# Refining a Minibinder Against a DUF397 Protein

The starting design was an 85-residue helical minibinder set against a DUF397 domain-containing protein from Pseudonocardiaceae.

Target: MQKYDPITSAARFPEQSWLKATASDANGTGCVTVNMALKSQGIIGLRDSKQPEVGAFVFDLDEWAGFLHGAKNGEFDL

Starting design: MSREERRRKIEEAIELLEDAIRRAEAAEDPREARRIIKEAMERLFEMVVEISPSLGIIYKMFLFVKSGALRFLNQALGTLERMLQ

Predicted complex (target, then binder):
Amino acid sequence: MQKYDPITSAARFPEQSWLKATASDANGTGCVTVNMALKSQGIIGLRDSKQPEVGAFVFDLDEWAGFLHGAKNGEFDL
Amino acid sequence: MSREERRRKIEEAIELLEDAIRRAEAAEDPREARRIIKEAMERLFEMVVEISPSLGIIYKMFLFVKSGALRFLNQALGTLERMLQ
Repeated sequence: MQKYDPITSAARFPEQSWLKATASDANGTGCVTVNMALKSQGIIGLRDSKQPEVGAFVFDLDEWAGFLHGAKNGEFDL
Repeated sequence: MSREERRRKIEEAIELLEDAIRRAEAAEDPREARRIIKEAMERLFEMVVEISPSLGIIYKMFLFVKSGALRFLNQALGTLERMLQ
């Protein structure tokens, strides 16, 4: 199986396009950020803004749509 | 958590992933492969949330995606290996 390189994957996304998807880490916790800049190429980036050296995860559009659908239907509500 | 305990948990998670990937790739039945992947994702989430809450969130997002993709285990392995460096 081809090995995934999270740093090379993260570098594909424009650095200025990372958006915070969760509350800020005012308490010292990490922050999940999302990059939508390559949506037209079929990919969405996710990473921990406090650990950029770890790289990024990549969702395809079907995975992202599935997550958004669950969130909209309250599957992740507190 | 101590730095040494954190590294040990990361190494344990990597071993879990490597084993799950091998078993899923060897499975002839696609339903068995998906089962192996799903079980690994669930265990991985429990281990990772203590290591990094942000990674725990990302892993939980993948848990809700029904595709149970081997590509997620591969991505998780790559990111955990970077955390050891």

The binder rested mainly on its third and fourth helices. Helix 3 laid Ile58, Met61 and Phe62 across a hydrophobic target surface that included Val32, Leu46, Phe57 and Phe59. Helix 4 followed the target strand bearing Phe57 and Val58 and reached the target's N-terminal segment. All structures and binding changes described here were computed, and none was measured.

## Step 1. p.Ala76Leu

Ala76, in binder helix 4, only grazed target Phe57. The prediction for a binder taking on p.Ala76Leu was an improvement in binding.

Leu76 packed against Phe57, probably filling space that a methyl group could not. Nearby contacts also shifted: binder Tyr59 left Phe57, while binder Glu25 gained a hydrogen bond to the backbone of target Met1. This variant became the current lead.

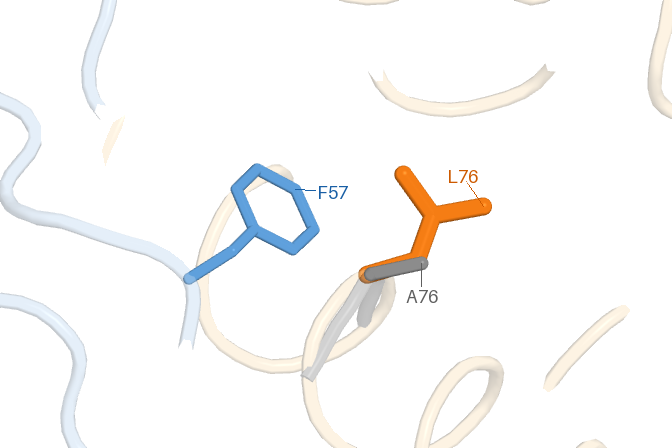
The p.Ala76Leu site beside target Phe57, with the old side chain in gray, the new one in orange and the target in blue. In every panel, a dashed line is a polar contact in that particular model; the text counts only contacts that most of the models share.

## Step 2. p.Thr79Ile

In the current lead, Thr79 of helix 4 packed only on target Phe57. Introduced into the binder, p.Thr79Ile gave an improved predicted affinity.

Ile79 touched target Pro6, Val54 and Ala56 as well as Phe57. Isoleucine keeps threonine's β-branch but replaces the hydroxyl with hydrocarbon, which likely suited this nonpolar patch. The substitution was carried forward.

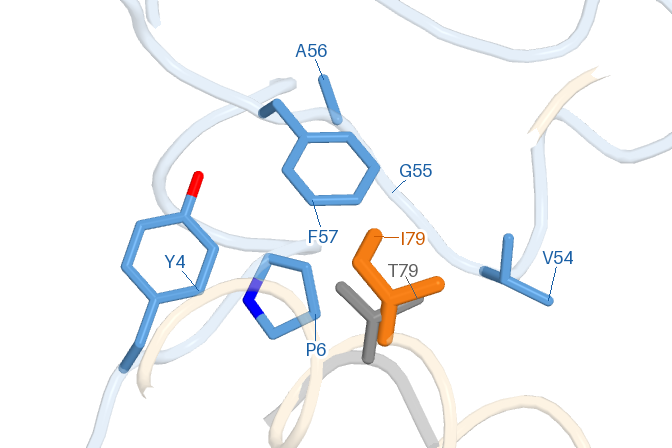
The p.Thr79Ile site with target Pro6, Val54, Ala56 and Phe57.

## Step 3. p.Ser54Arg + p.Phe62Leu + p.Arg82Tyr

In helix 3, Ser54 hydrogen-bonded to target Asp48 and the Cys31 backbone, and Phe62 packed on target Phe59 and Glu63. In helix 4, Arg82 lay against target Pro6, Ile7 and Val54. Together, the substitutions were predicted to destabilize the complex.

Arg54 formed a salt bridge with Asp48 but lacked the backbone hydrogen bond, and Tyr82 kept arginine's packing partners. Leu62 scarcely reached target Phe57 and Phe59. Lost aromatic packing was a plausible cause, though the three effects could not be separated. The lead was unchanged.

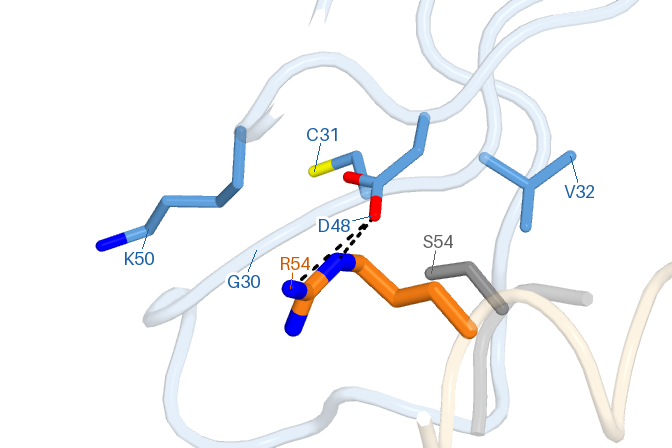
The p.Ser54Arg site with target Gly30, Cys31, Asp48 and Lys50.

## Step 4. p.Val65Lys + p.Asn74Lys + p.Leu76Tyr

Val65, at the end of helix 3, packed on target Glu63. In helix 4, Asn74 touched target Met1 and hydrogen-bonded to the Gln2 backbone, while Leu76 met target Phe57. Carrying all three substitutions, the binder was predicted to bind far worse than the current lead.

Lys65 and Tyr76 kept the same partners, but Lys74 only brushed target Gln2 and Tyr4. Binder Glu25 and Leu70 also let go of target Met1. A loosened hold on the N-terminus or crowding by tyrosine could have contributed. The set was discarded.

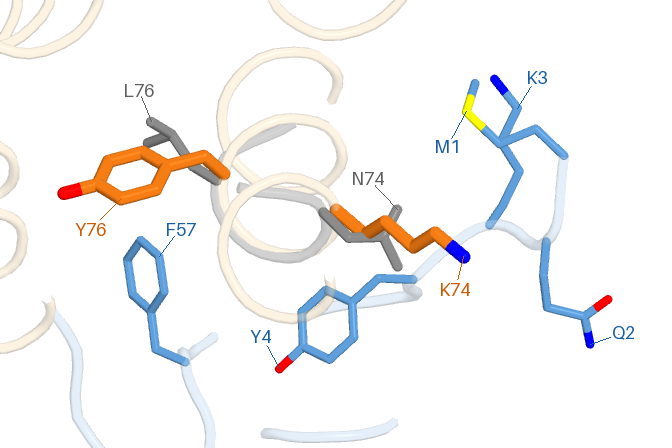
The p.Asn74Lys and p.Leu76Tyr sites with target Met1, Gln2, Tyr4 and Phe57.

## Step 5. p.Leu76Ile

Binder Leu76 lay against the ring of target Phe57. Under p.Leu76Ile, the predicted affinity moved downward.

Ile76 still packed on Phe57, so the contacts offered no explanation. Isoleucine branches closer to the backbone and may have fitted the helix or the ring less comfortably. Leucine stayed.

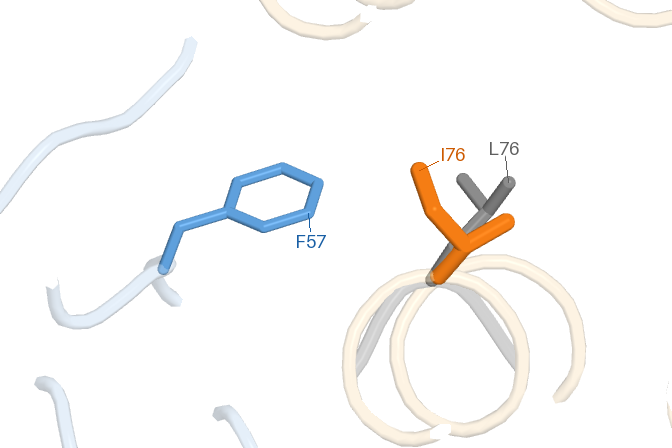
The p.Leu76Ile site beside target Phe57.

## Step 6. p.Leu70Arg

Leu70, near the start of helix 4, packed on target Met1. The p.Leu70Arg variant's predicted engagement with the target remained about steady.

Arg70 found no lasting partner, and binder Glu25 lost its hydrogen bond to Met1. Contacts with this terminal residue, which is probably mobile, seemed to matter little. The lead kept Leu70.

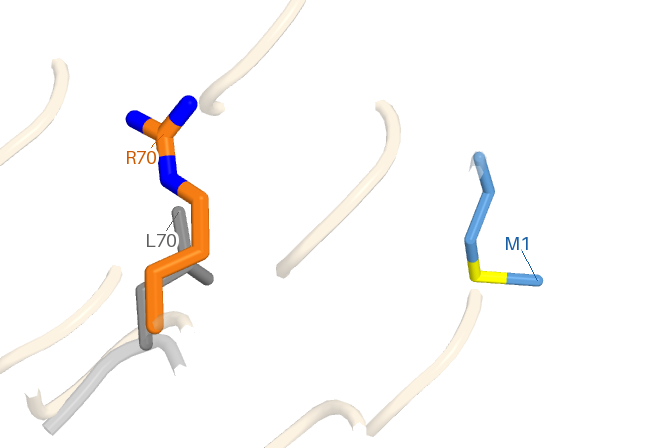
The p.Leu70Arg site beside target Met1.

## Step 7. p.Arg82Gly

Arg82, near the binder's C-terminus, packed on target Pro6, Ile7 and Val54. With p.Arg82Gly, the expected result was essentially no change in binding.

Gly82 retained only a glancing contact with Val54. Since a whole side chain could be removed, its packing at the rim apparently contributed little. The substitution was not adopted.

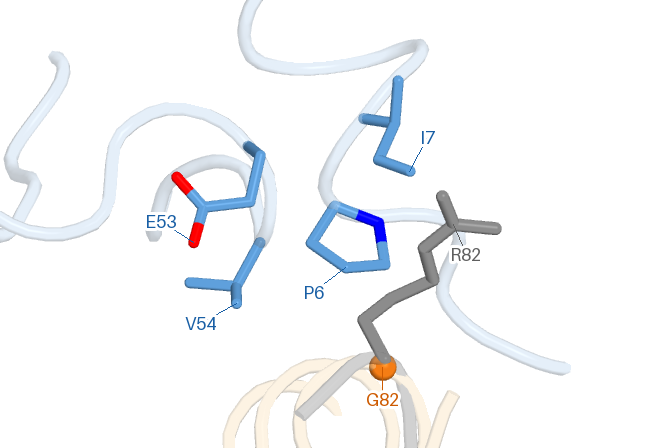
The p.Arg82Gly site with target Pro6, Ile7 and Val54.

## Step 8. p.Ser52Val

Ser52, in the loop before helix 3, made only light contact with target Asp48 and Gln51. Introducing p.Ser52Val compromised the predicted affinity.

Val52 touched the same residues just as lightly, leaving the loss unexplained by contacts. Serine often caps the start of a helix, which valine's side chain cannot do, so the cost may have arisen within the binder. Serine was retained.

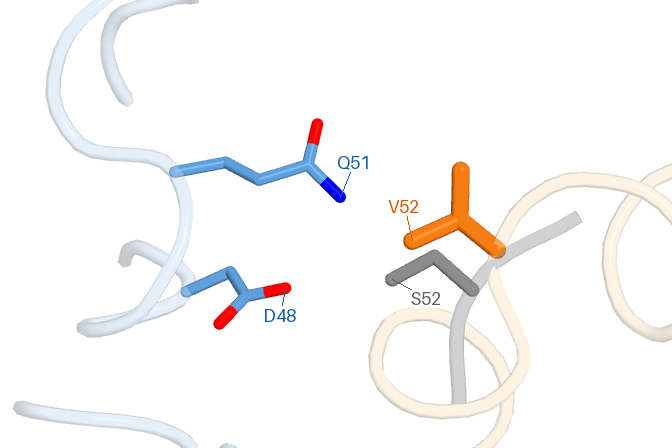
The p.Ser52Val site with target Asp48 and Gln51.

## Step 9. p.Glu25Ile + p.Met61Tyr + p.Asn74Asp

Glu25 of helix 1 and Asn74 of helix 4 touched target Met1 and hydrogen-bonded to the backbones of Met1 and Gln2, respectively. Met61 of helix 3 sat among target Leu46, Phe59, Trp64 and Phe67. The computed outcome of the combination was a less stable complex.

Ile25 kept the packing without the hydrogen bond, and Asp74 bonded to the backbone of target Tyr4 instead. Tyr61 lost contact with Trp64. A rigid ring may have suited this pocket less well than flexible methionine, but that change was not tested alone. None was carried forward.

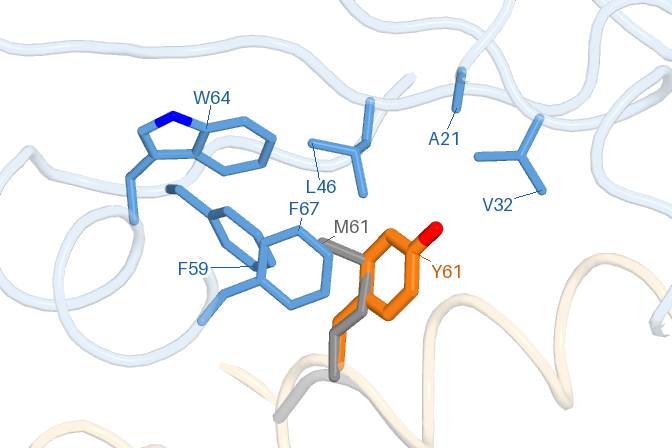
The p.Met61Tyr site with target Leu46, Phe59, Trp64 and Phe67.

## Step 10. p.Ile57Val + p.Phe62His + p.Gln75Glu

In helix 3, Ile57 packed on target Val32, and Phe62 on target Phe59 and Glu63. In helix 4, Gln75 packed on target Tyr4 and Phe57 and hydrogen-bonded to the Val58 backbone. Carrying these substitutions, the binder was predicted to bind far worse than the current lead.

No reliable arrangement of the complex emerged, so new contacts could not be assigned. The set shortened one hydrophobic side chain, made another more polar and exchanged an amide for a negative charge. Any of these might have been responsible, and the lead stood.

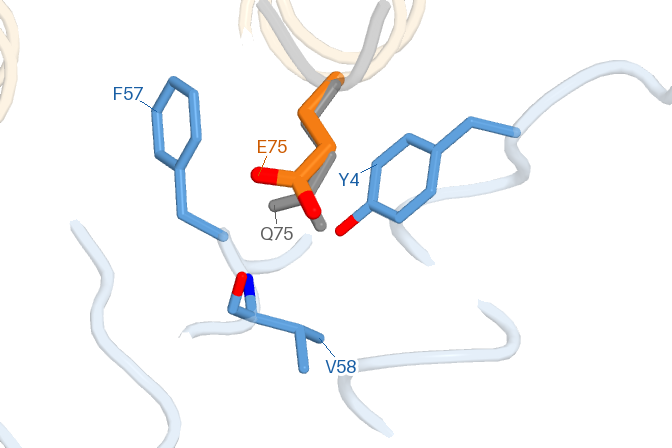
The p.Gln75Glu site with target Tyr4, Phe57 and Val58.

## Step 11. p.Ile58Leu

Ile58, in helix 3, nestled among target Val32, Leu46 and Phe57. Under p.Ile58Leu, the predicted affinity fell sharply.

Leu58 kept all three partners, although binder Met61 lost contact with target Trp64. The contacts alone hardly accounted for so large a drop. The site probably depended on isoleucine's exact shape, with leucine's different branching disturbing the neighboring packing. Ile58 remained.

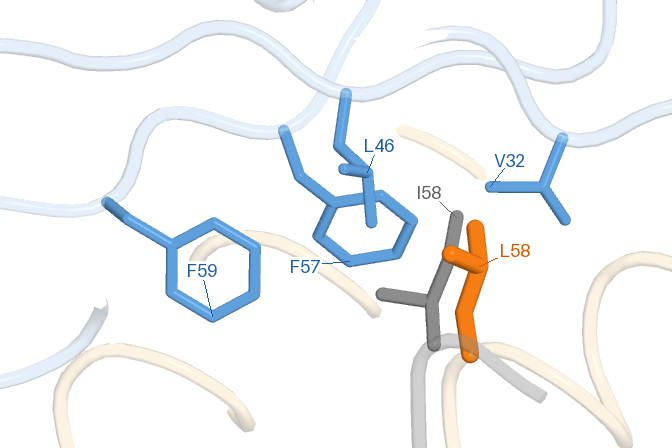
The p.Ile58Leu site with target Val32, Leu46, Phe57 and Phe59.

## Step 12. p.Val65Ser + p.Ser67Arg + p.Asn74Val

Binder Val65 packed on target Glu63, which Ser67 in the following loop only skimmed. Binder Asn74 touched target Met1 and bonded to the Gln2 backbone. This variant's predicted engagement with the target intensified.

Ser65 touched target Glu63 and Gly66, while Arg67 packed on target Asp62 and Glu63 and formed a salt bridge with Asp62. Val74 packed on target Gln2 and Lys3, and binder Glu25 now bonded to the Gln2 backbone. A positive charge beside two acidic residues offered a likely explanation, but the gain could be credited only to the set. All three entered the current lead.

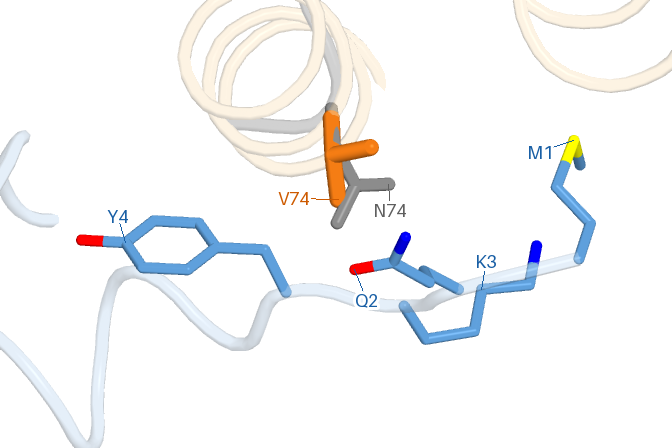
The p.Asn74Val site with target Met1, Gln2, Lys3 and Tyr4.

## Step 13. p.Ser54Ala

Binder Ser54 hydrogen-bonded to target Asp48 and the Cys31 backbone. Adopting p.Ser54Ala was predicted to bring about no appreciable change in binding.

Ala54 packed on target Gly30 and Asp48, and binder Pro53 gained contact with target Thr29. The hydrogen bonds appeared dispensable, perhaps because water could replace them or the new packing compensated. The lead kept serine.

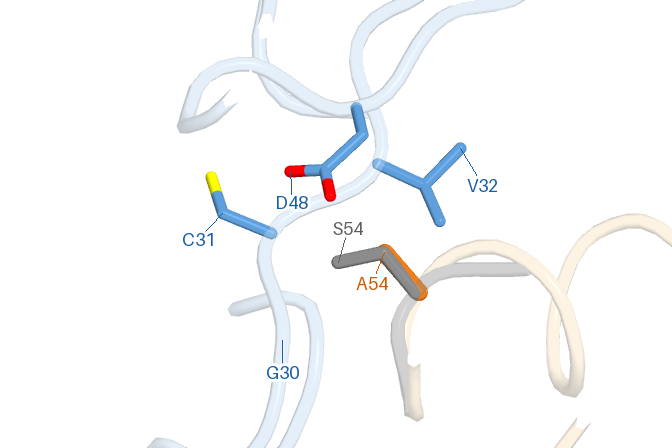
The p.Ser54Ala site with target Gly30, Cys31, Val32 and Asp48.

## Step 14. p.Phe64Ile

Phe64, late in helix 3, packed on Glu75 and Phe76 near the target's C-terminus. Introduced into the binder, p.Phe64Ile improved the predicted affinity.

Ile64 kept both partners and added target Phe67 and Gly70, while binder Ile57 and Lys60 gained contact with target Phe76. The smaller side chain probably let the target's helix and tail settle closer. This variant became the current lead.

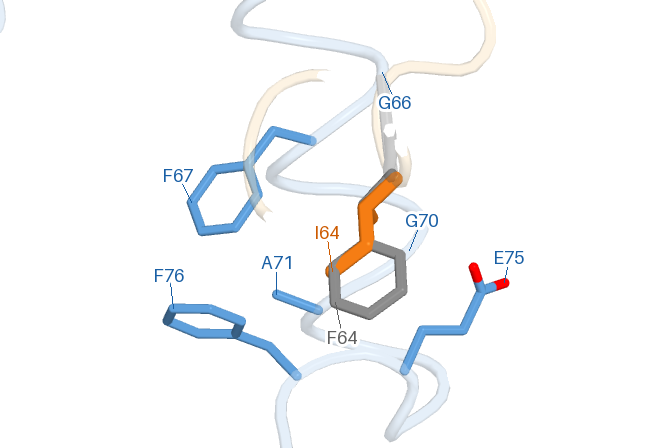
The p.Phe64Ile site with target Phe67, Gly70, Glu75 and Phe76.

## Step 15. p.Gln75Thr

Binder Gln75 packed on target Tyr4, Phe57 and Val58 and hydrogen-bonded to the Val58 backbone. The substitution was predicted to destabilize the complex severely.

The model gave no dependable placement for the binder, so the reason remained uncertain. Threonine was probably too short to reach the strand's backbone. Glutamate in step 10 had the length but lacked the amide's hydrogen-bond donor, so both results were consistent with a need for glutamine, though only this one isolated the position. Gln75 was kept.

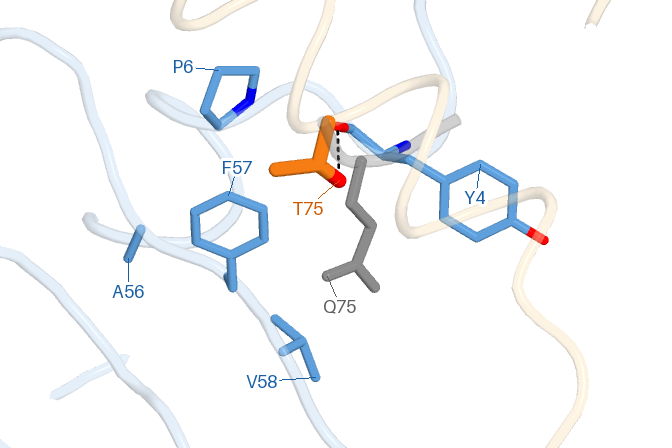
The p.Gln75Thr site with target Tyr4, Phe57 and Val58.

## Step 16. p.Ile79Phe

Binder Ile79 packed among target Pro6, Val54, Ala56 and Phe57. Carrying p.Ile79Phe, the binder was predicted to bind worse than the current lead.

Phe79 traded Ala56 for target Gly55, and binder Ile58 lost contact with target Leu46 and Arg47. The ring may have been too bulky, shifting the binder enough to loosen helix 3. Isoleucine stayed.

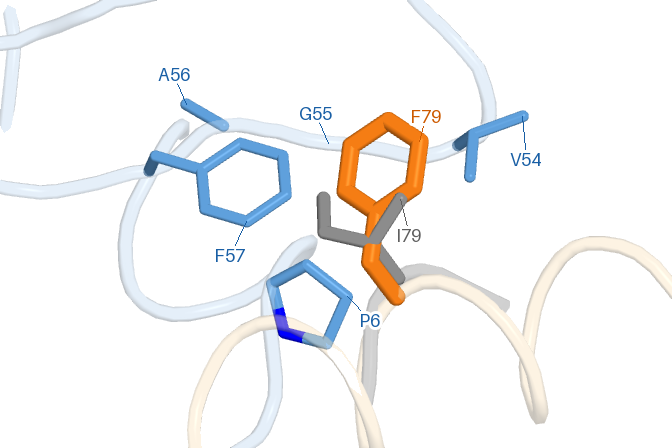
The p.Ile79Phe site with target Pro6, Val54, Gly55, Ala56 and Phe57.

## The resulting design

The best design was the lead from step 14, carrying p.Phe64Ile + p.Val65Ser + p.Ser67Arg + p.Asn74Val + p.Ala76Leu + p.Thr79Ile. It was predicted to bind far better than the starting design, with a confidently modelled interface.

Final design: MSREERRRKIEEAIELLEDAIRRAEAAEDPREARRIIKEAMERLFEMVVEISPSLGIIYKMFLISKRGALRFLVQLLGILERMLQ

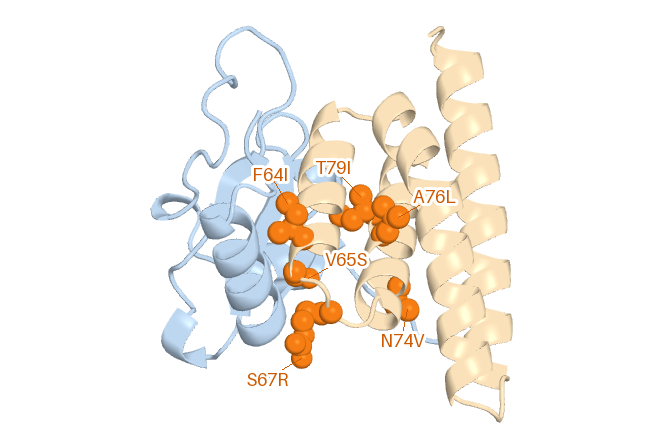
The whole final complex, with the target in pale blue, the binder in pale orange and side chains that differ from the start as orange spheres.

## What the target wanted

The predictions favored closely fitted aliphatic side chains: binder Ile58, Leu76 and Ile79 around target Phe57, and binder Ile64 between target Phe67 and Phe76. They also favored binder Gln75, whose amide reached the target's Val58 backbone. Less directly, because the evidence came from combined substitutions, they supported keeping binder Met61 and Phe62 against target Phe59 and adding Arg67 beside target Asp62, together with Ser65 and Val74.

They disfavored exchanging leucine and isoleucine at binder positions 58 and 76, aromatic bulk at 64 and 79, shortening Gln75 and placing valine at 52. Binder positions 54, 70 and 82 each tolerated a change that removed contacts. Overall, the predictions favored a precise hydrophobic fit and a well-placed amide at the center, with more freedom at the rim.